User: The target is a contact-dependent growth inhibition system immunity protein from Nocardiopsaceae, and the binder is an antibody Fv. How does the starting design sit on it?

Target: METPEEKYKNLSYLFNCYLHQDWTIEGENLSEVFDSSQALQNLSGGIQREAETLLAEEYDNQFLDDIFFGQWGAGYEPEADGLDDWQHVLKEIVRYCDRYTEVE

Starting design: VH: EVQLQQSGAELVKPGASVKLSCKASGYTLTSYVMHWVKQRPGRGLEWIGRINRESGKTKYNEKFKSKATLTVDKPSSTAYMQLSSLTSEDSAVYYCARLEHPGRATKIYWGQGTTLTVSS VL: QAVVTQESALTTSPGETVTLTCRSSTGIVRRRNYVNWVQEKPDHLFTGLIGGRSNRVPGVPARFSGSLIGNKAALTITGAQTEDEAIYFCALRLRDYDVFGGGTKLTVL

Reply: It has no reliably predicted position on the target. The structures here are computed, and every effect on binding is a judgment from a modelled interface, not a measurement. Numbering runs sequentially along each chain, with no antibody scheme. Each design modifies the template, meaning the best design so far.

User: What happens with VH H101Y and VL D96N?

Reply: Predicted affinity rises, and this design becomes the template. The Fv now has a defined pose: VH Y101, in CDR-H3, lies against the target loop H20, Q21 and D22 and hydrogen-bonds to D22. VL N96 just grazes target T24. Tyrosine offers a broad ring and a hydroxyl donor, while asparagine removes a negative charge facing an acidic target. Either could be responsible.

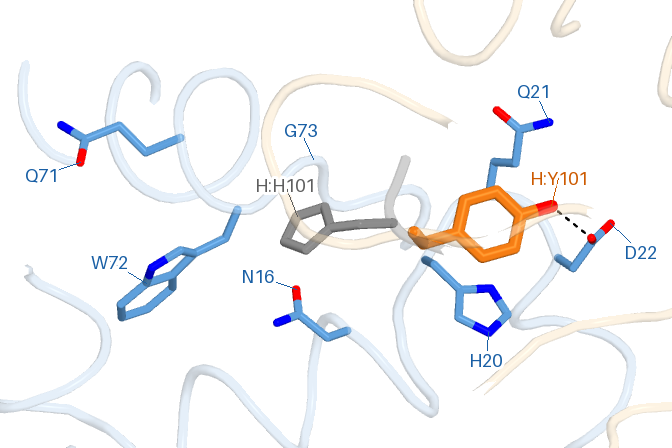
VH H101Y near target H20, Q21 and D22, with the old side chain gray, the new one orange and target residues blue. Here and below, any dashes link polar atoms that lie close in one sampled model; a bond that most other predictions lack is treated as absent in the text.

User: And VL Y34F with VL G52P?

Reply: Predicted binding is essentially unchanged, so the template stays. In CDR-L1, F34 still rests on target Q21 and G75 but has no hydroxyl to bond to the G75 backbone. In CDR-L2, proline lacks a backbone NH, and a hydrogen bond to Q21 gives way to packing. A new salt bridge from VL R31 to target D65 may help offset these losses.

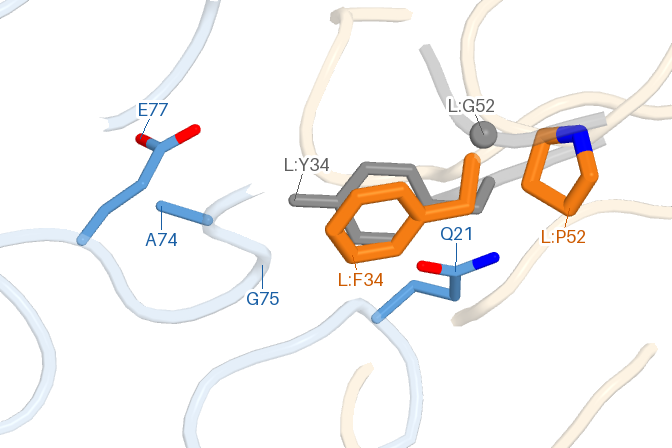
VL Y34F and G52P beside target Q21 and G75.

User: What about VH V33I and VH L99Y?

Reply: There is no appreciable change in predicted affinity, and neither is kept. The longer I33, in CDR-H1, reaches target I25 as well as D22, while Y99 only skims Q21 and D22, as leucine did. Elsewhere, new contacts come at the price of CDR-H2 hydrogen bonds to target C17 and Y13.

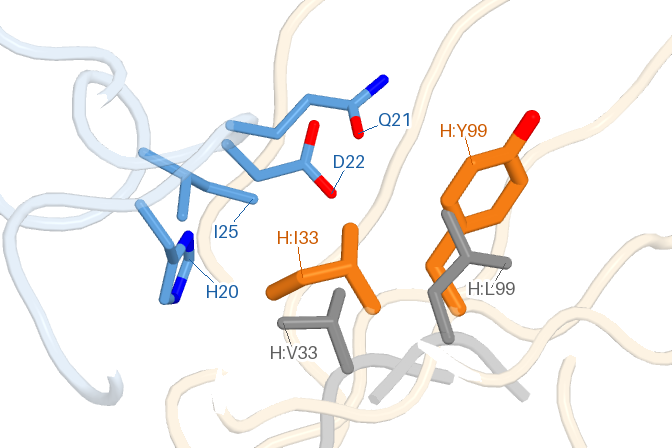
VH V33I and L99Y near target Q21, D22 and I25.

User: How do VH P102A and VL S54N fare?

Reply: Predicted binding is improved, and both enter the template. VH A102 settles against target N16, which proline hardly reached. Removing the ring may let CDR-H3 fit this helix more closely, although VH R104 loses a backbone hydrogen bond to target Q71. VL position 54 has no stable contact before or after, but an indirect contribution remains possible.

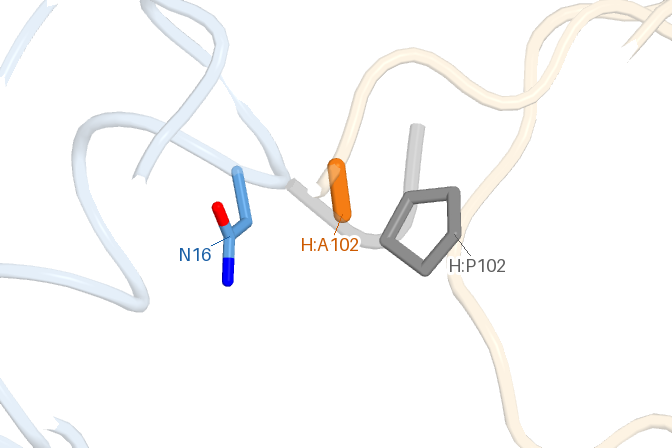
VH P102A next to target N16.

User: What does VH Y101R do together with VL Y34F?

Reply: Predicted affinity falls sharply, so both are dropped. Arginine gives up the packing on target H20, Q21 and D22 and the bond to D22, reaching the G70 backbone instead. VL F34 again loses the bond to target G75. Losing the ring at VH 101 is a plausible cause, though the effects are not separated.

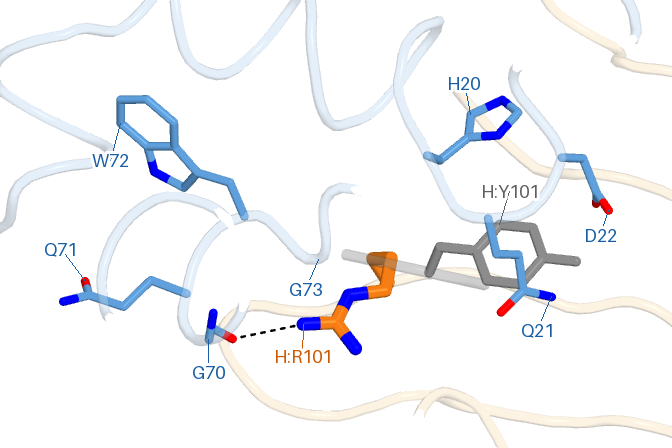
VH Y101R among target H20, Q21, D22 and G70.

User: And VL R93Q?

Reply: Predicted binding stays about level, and the template keeps arginine. This CDR-L3 residue forms a salt bridge with target D22 and bonds to the Q21 backbone. Glutamine hydrogen-bonds to both residues, while VL R95 gains a salt bridge with target E28. A neutral polar side chain apparently serves about as well here.

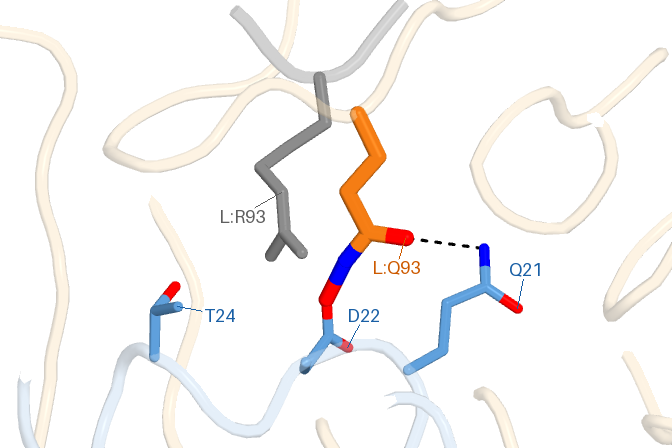
VL R93Q near target Q21, D22 and T24.

User: What comes of VH S55L with VH Y101M?

Reply: Predicted binding is greatly reduced, and the template stands. The Fv no longer has a dependable pose. S55, in CDR-H2, had touched target Y18 and hydrogen-bonded to E26, a bond leucine cannot make. Methionine lacks the ring and hydroxyl that Y101 used around target D22. Either loss could unsettle the interface.

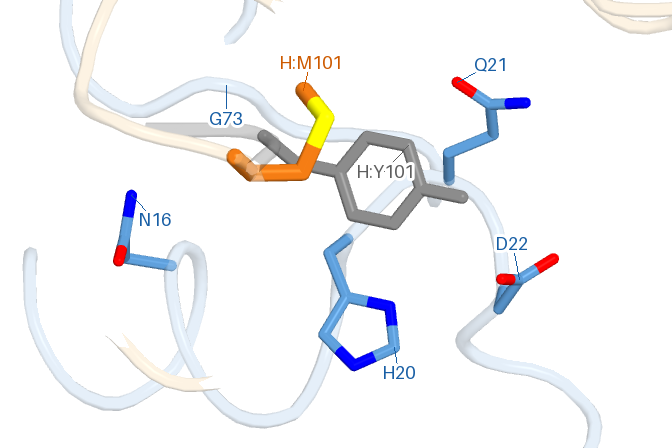
VH Y101M with target H20, Q21 and D22.

User: How about VH R104Y and VL R95K?

Reply: Predicted affinity is higher, making this the new template. Where arginine only brushed target G70 and Q71, VH Y104 packs against them and forms a backbone-to-backbone hydrogen bond with G70. Glycine leaves a helix surface open, which may suit a flat ring. VL position 95 has no lasting contact with either side chain, so the contacts point to Y104, though it is not tested alone.

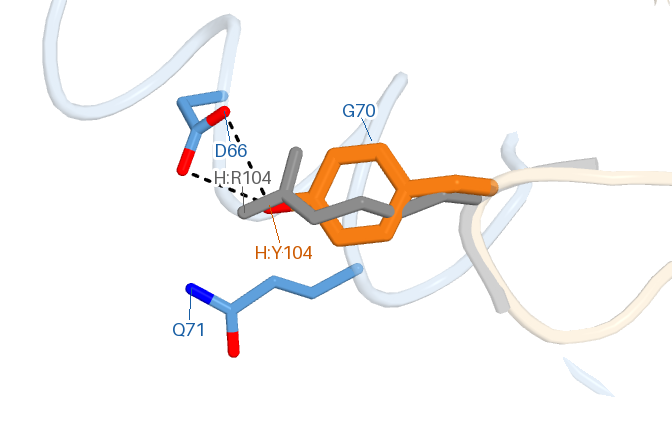
VH R104Y by target D66, G70 and Q71.

User: What does VL Y34F do by itself?

Reply: Predicted affinity is lower, so tyrosine stays. In this template Y34 simply packs on target Q21, and phenylalanine keeps that contact and adds G75. VH S31 loses its bond to the target N16 backbone, but other bonds form. The contacts do not clearly explain the decline.

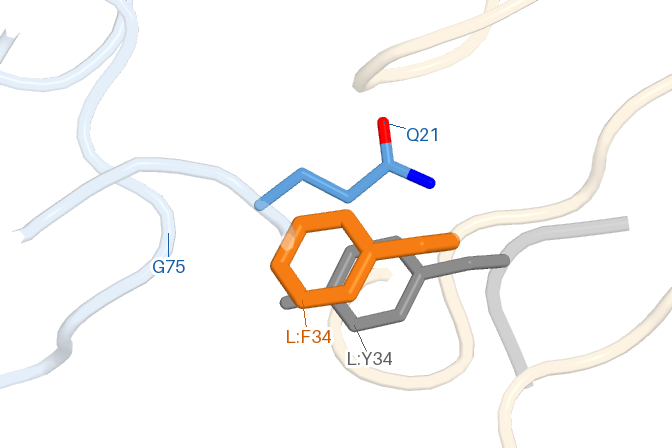
VL Y34F beside target Q21 and G75.

User: And VH N52Q with VL R30Y?

Reply: Predicted affinity drops steeply, and neither is retained. In CDR-H2, Q52 preserves asparagine's hydrogen bonds to target E26 and the C17 backbone, along with its packing on I25. However, VH E54 comes away from target Y13 and C17, and VH K57 stops packing on E26. The extra length may displace these neighbours. VL position 30 makes no consistent contact either way.

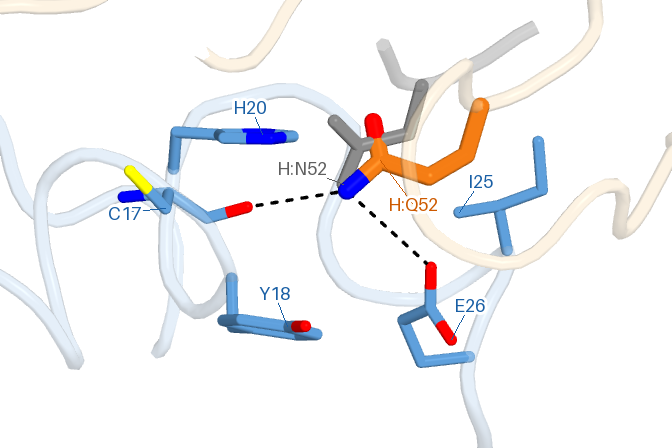
VH N52Q near target C17, I25 and E26.

User: What about VH N52K with VL Y34F?

Reply: Predicted binding is much reduced, leaving the template as it is. Lysine keeps the bond to the target C17 backbone and forms a salt bridge with E26, yet VH E54 again loses its hold on Y13 and C17. VL F34 adds contact with target G75. Matching a charge seems insufficient if the surrounding loop fits less well.

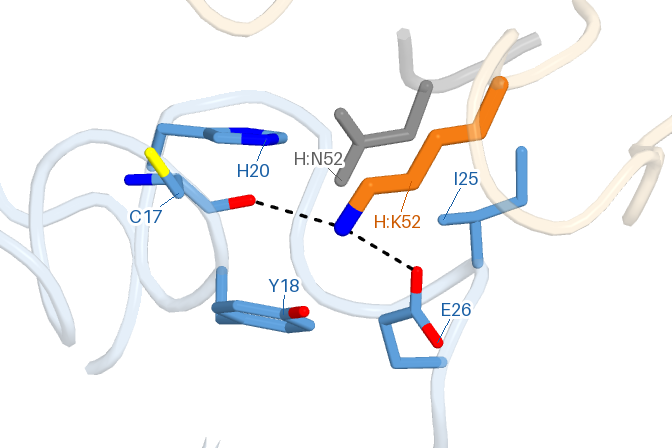
VH N52K near target C17, I25 and E26.

User: What happens with VH N52Q alone?

Reply: Predicted affinity is far lower, and asparagine remains. Here glutamine keeps only the packing on target I25, losing the bonds to C17 and E26, while VH E54 separates from Y13 and C17. One added methylene is enough for a large predicted loss, which suggests a tight limit on length.

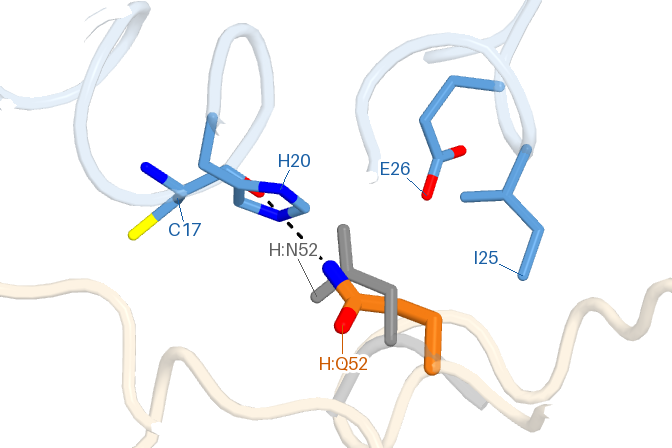
VH N52Q with target C17, H20, I25 and E26.

User: And VH L99Y alone?

Reply: Predicted affinity falls, so leucine is kept. Neither side chain holds a contact with the target, and VL R53 even gains a salt bridge to target E77. The contacts leave this unexplained, though a bulkier residue at the base of CDR-H3 might disturb the loop's support.

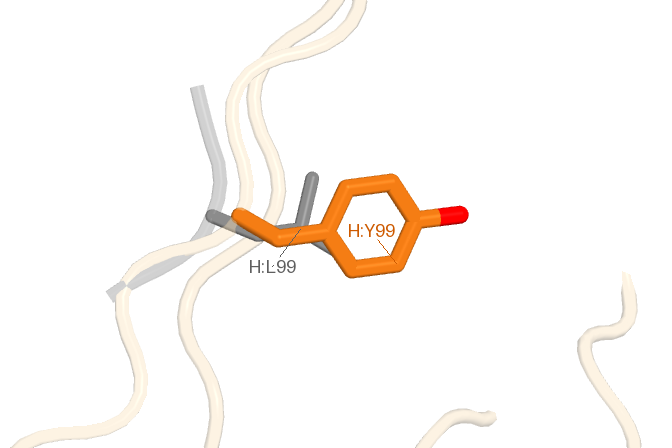
VH L99Y, with no target residue close enough to be drawn.

User: What does VH S31G do?

Reply: Predicted affinity rises, and G31 joins the template. In CDR-H1, serine bonded to the target N16 backbone and packed on C17, whereas glycine scarcely meets either. VH H35 also loses a bond to target D22. Lost contacts do not account for a gain, but glycine may ease crowding or backbone strain.

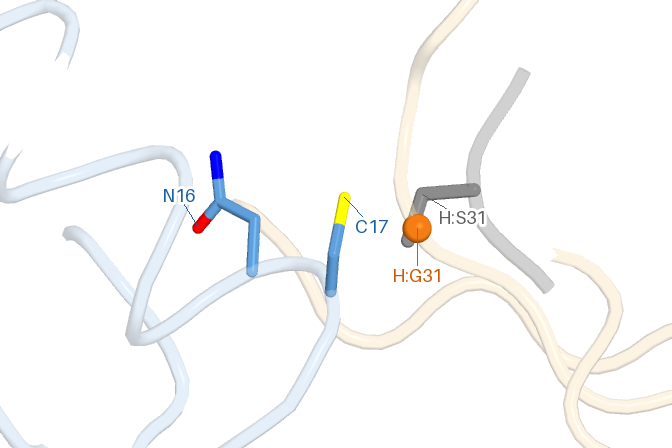
VH S31G next to target N16 and C17.

User: How does VH N52Q fare with VL Y34F?

Reply: Predicted binding is strongly reduced, and the template holds. Q52 keeps the bond to the target C17 backbone and touches I25, but bonds to H20 in place of E26. VL F34 adds target G75, and VH A102 leaves target N16. Each substitution lowered predicted affinity alone in the previous template, so both may contribute.

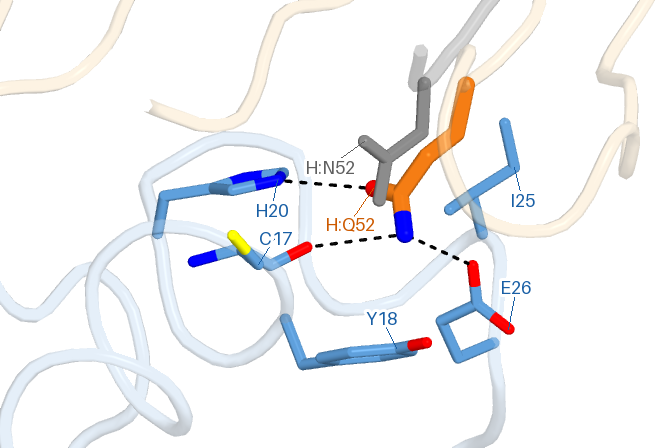
VH N52Q among target C17, H20, I25 and E26.

User: And VH L99Y with VL Y34F?

Reply: Predicted affinity is much lower, so neither is adopted. VH Y99 stays clear of the target, and VL F34 touches Q21 and G75. Despite new bonds elsewhere, VH K57 loses its salt bridge with target E26, and VH A102 and G103 lose contacts with N16 and Q71. The effect appears to spread beyond the substituted positions.

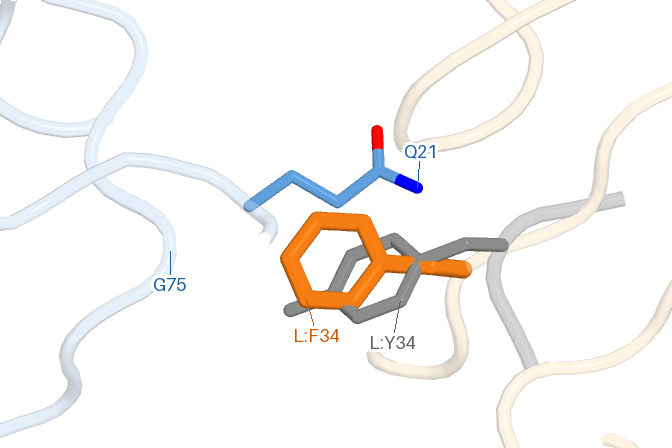
VL Y34F near target Q21 and G75.

User: Which design is best overall?

Reply: The template carrying VH S31G, H101Y, P102A and R104Y with VL S54N, R95K and D96N. Its predicted affinity is far higher than the starting design's, and its interface is modelled with confidence.

Final design: VH: EVQLQQSGAELVKPGASVKLSCKASGYTLTGYVMHWVKQRPGRGLEWIGRINRESGKTKYNEKFKSKATLTVDKPSSTAYMQLSSLTSEDSAVYYCARLEYAGYATKIYWGQGTTLTVSS VL: QAVVTQESALTTSPGETVTLTCRSSTGIVRRRNYVNWVQEKPDHLFTGLIGGRNNRVPGVPARFSGSLIGNKAALTITGAQTEDEAIYFCALRLKNYDVFGGGTKLTVL

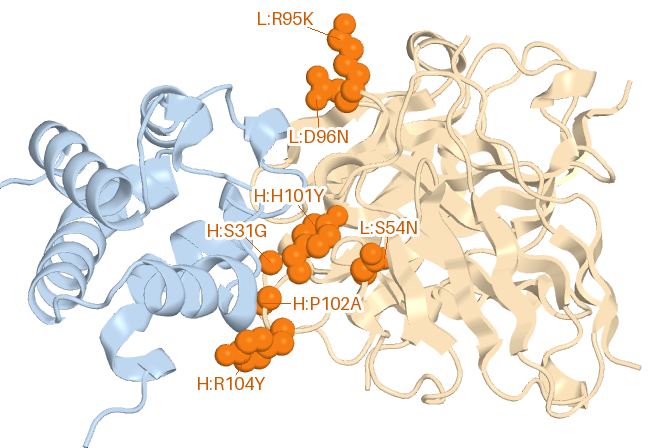
The whole final complex, with the target pale blue, the binder pale orange and side chains that differ from the start as orange spheres.

User: What does this target want from a binder?

Reply: The predictions favor surrounding the target's H20 to D22 loop with aromatic and polar groups. VH Y101 supplies a ring and hydroxyl, VH V33 and VL Y34 add packing, and VH R50 and VL R93 pair with D22, though glutamine is tolerated at VL 93. Nearby, VL N96 bonds to target T24.

At target C17 and E26, they favor a short hydrogen-bonding side chain, VH N52. VH S55 and K57 also engage E26, and VH E54 bonds to target Y13. Small residues at VH 31 and 102 appear to suit the helix around target N16. The ring of VH Y104 covers target D66, G70 and Q71, while VL R53 bonds to the F69 and G70 backbone.

The predictions argue against longer side chains at VH 52, tyrosine at VH 99 and phenylalanine at VL 34, even where these add contacts. Replacing VH Y101 with a flexible side chain also looks costly, although that evidence comes only from paired substitutions.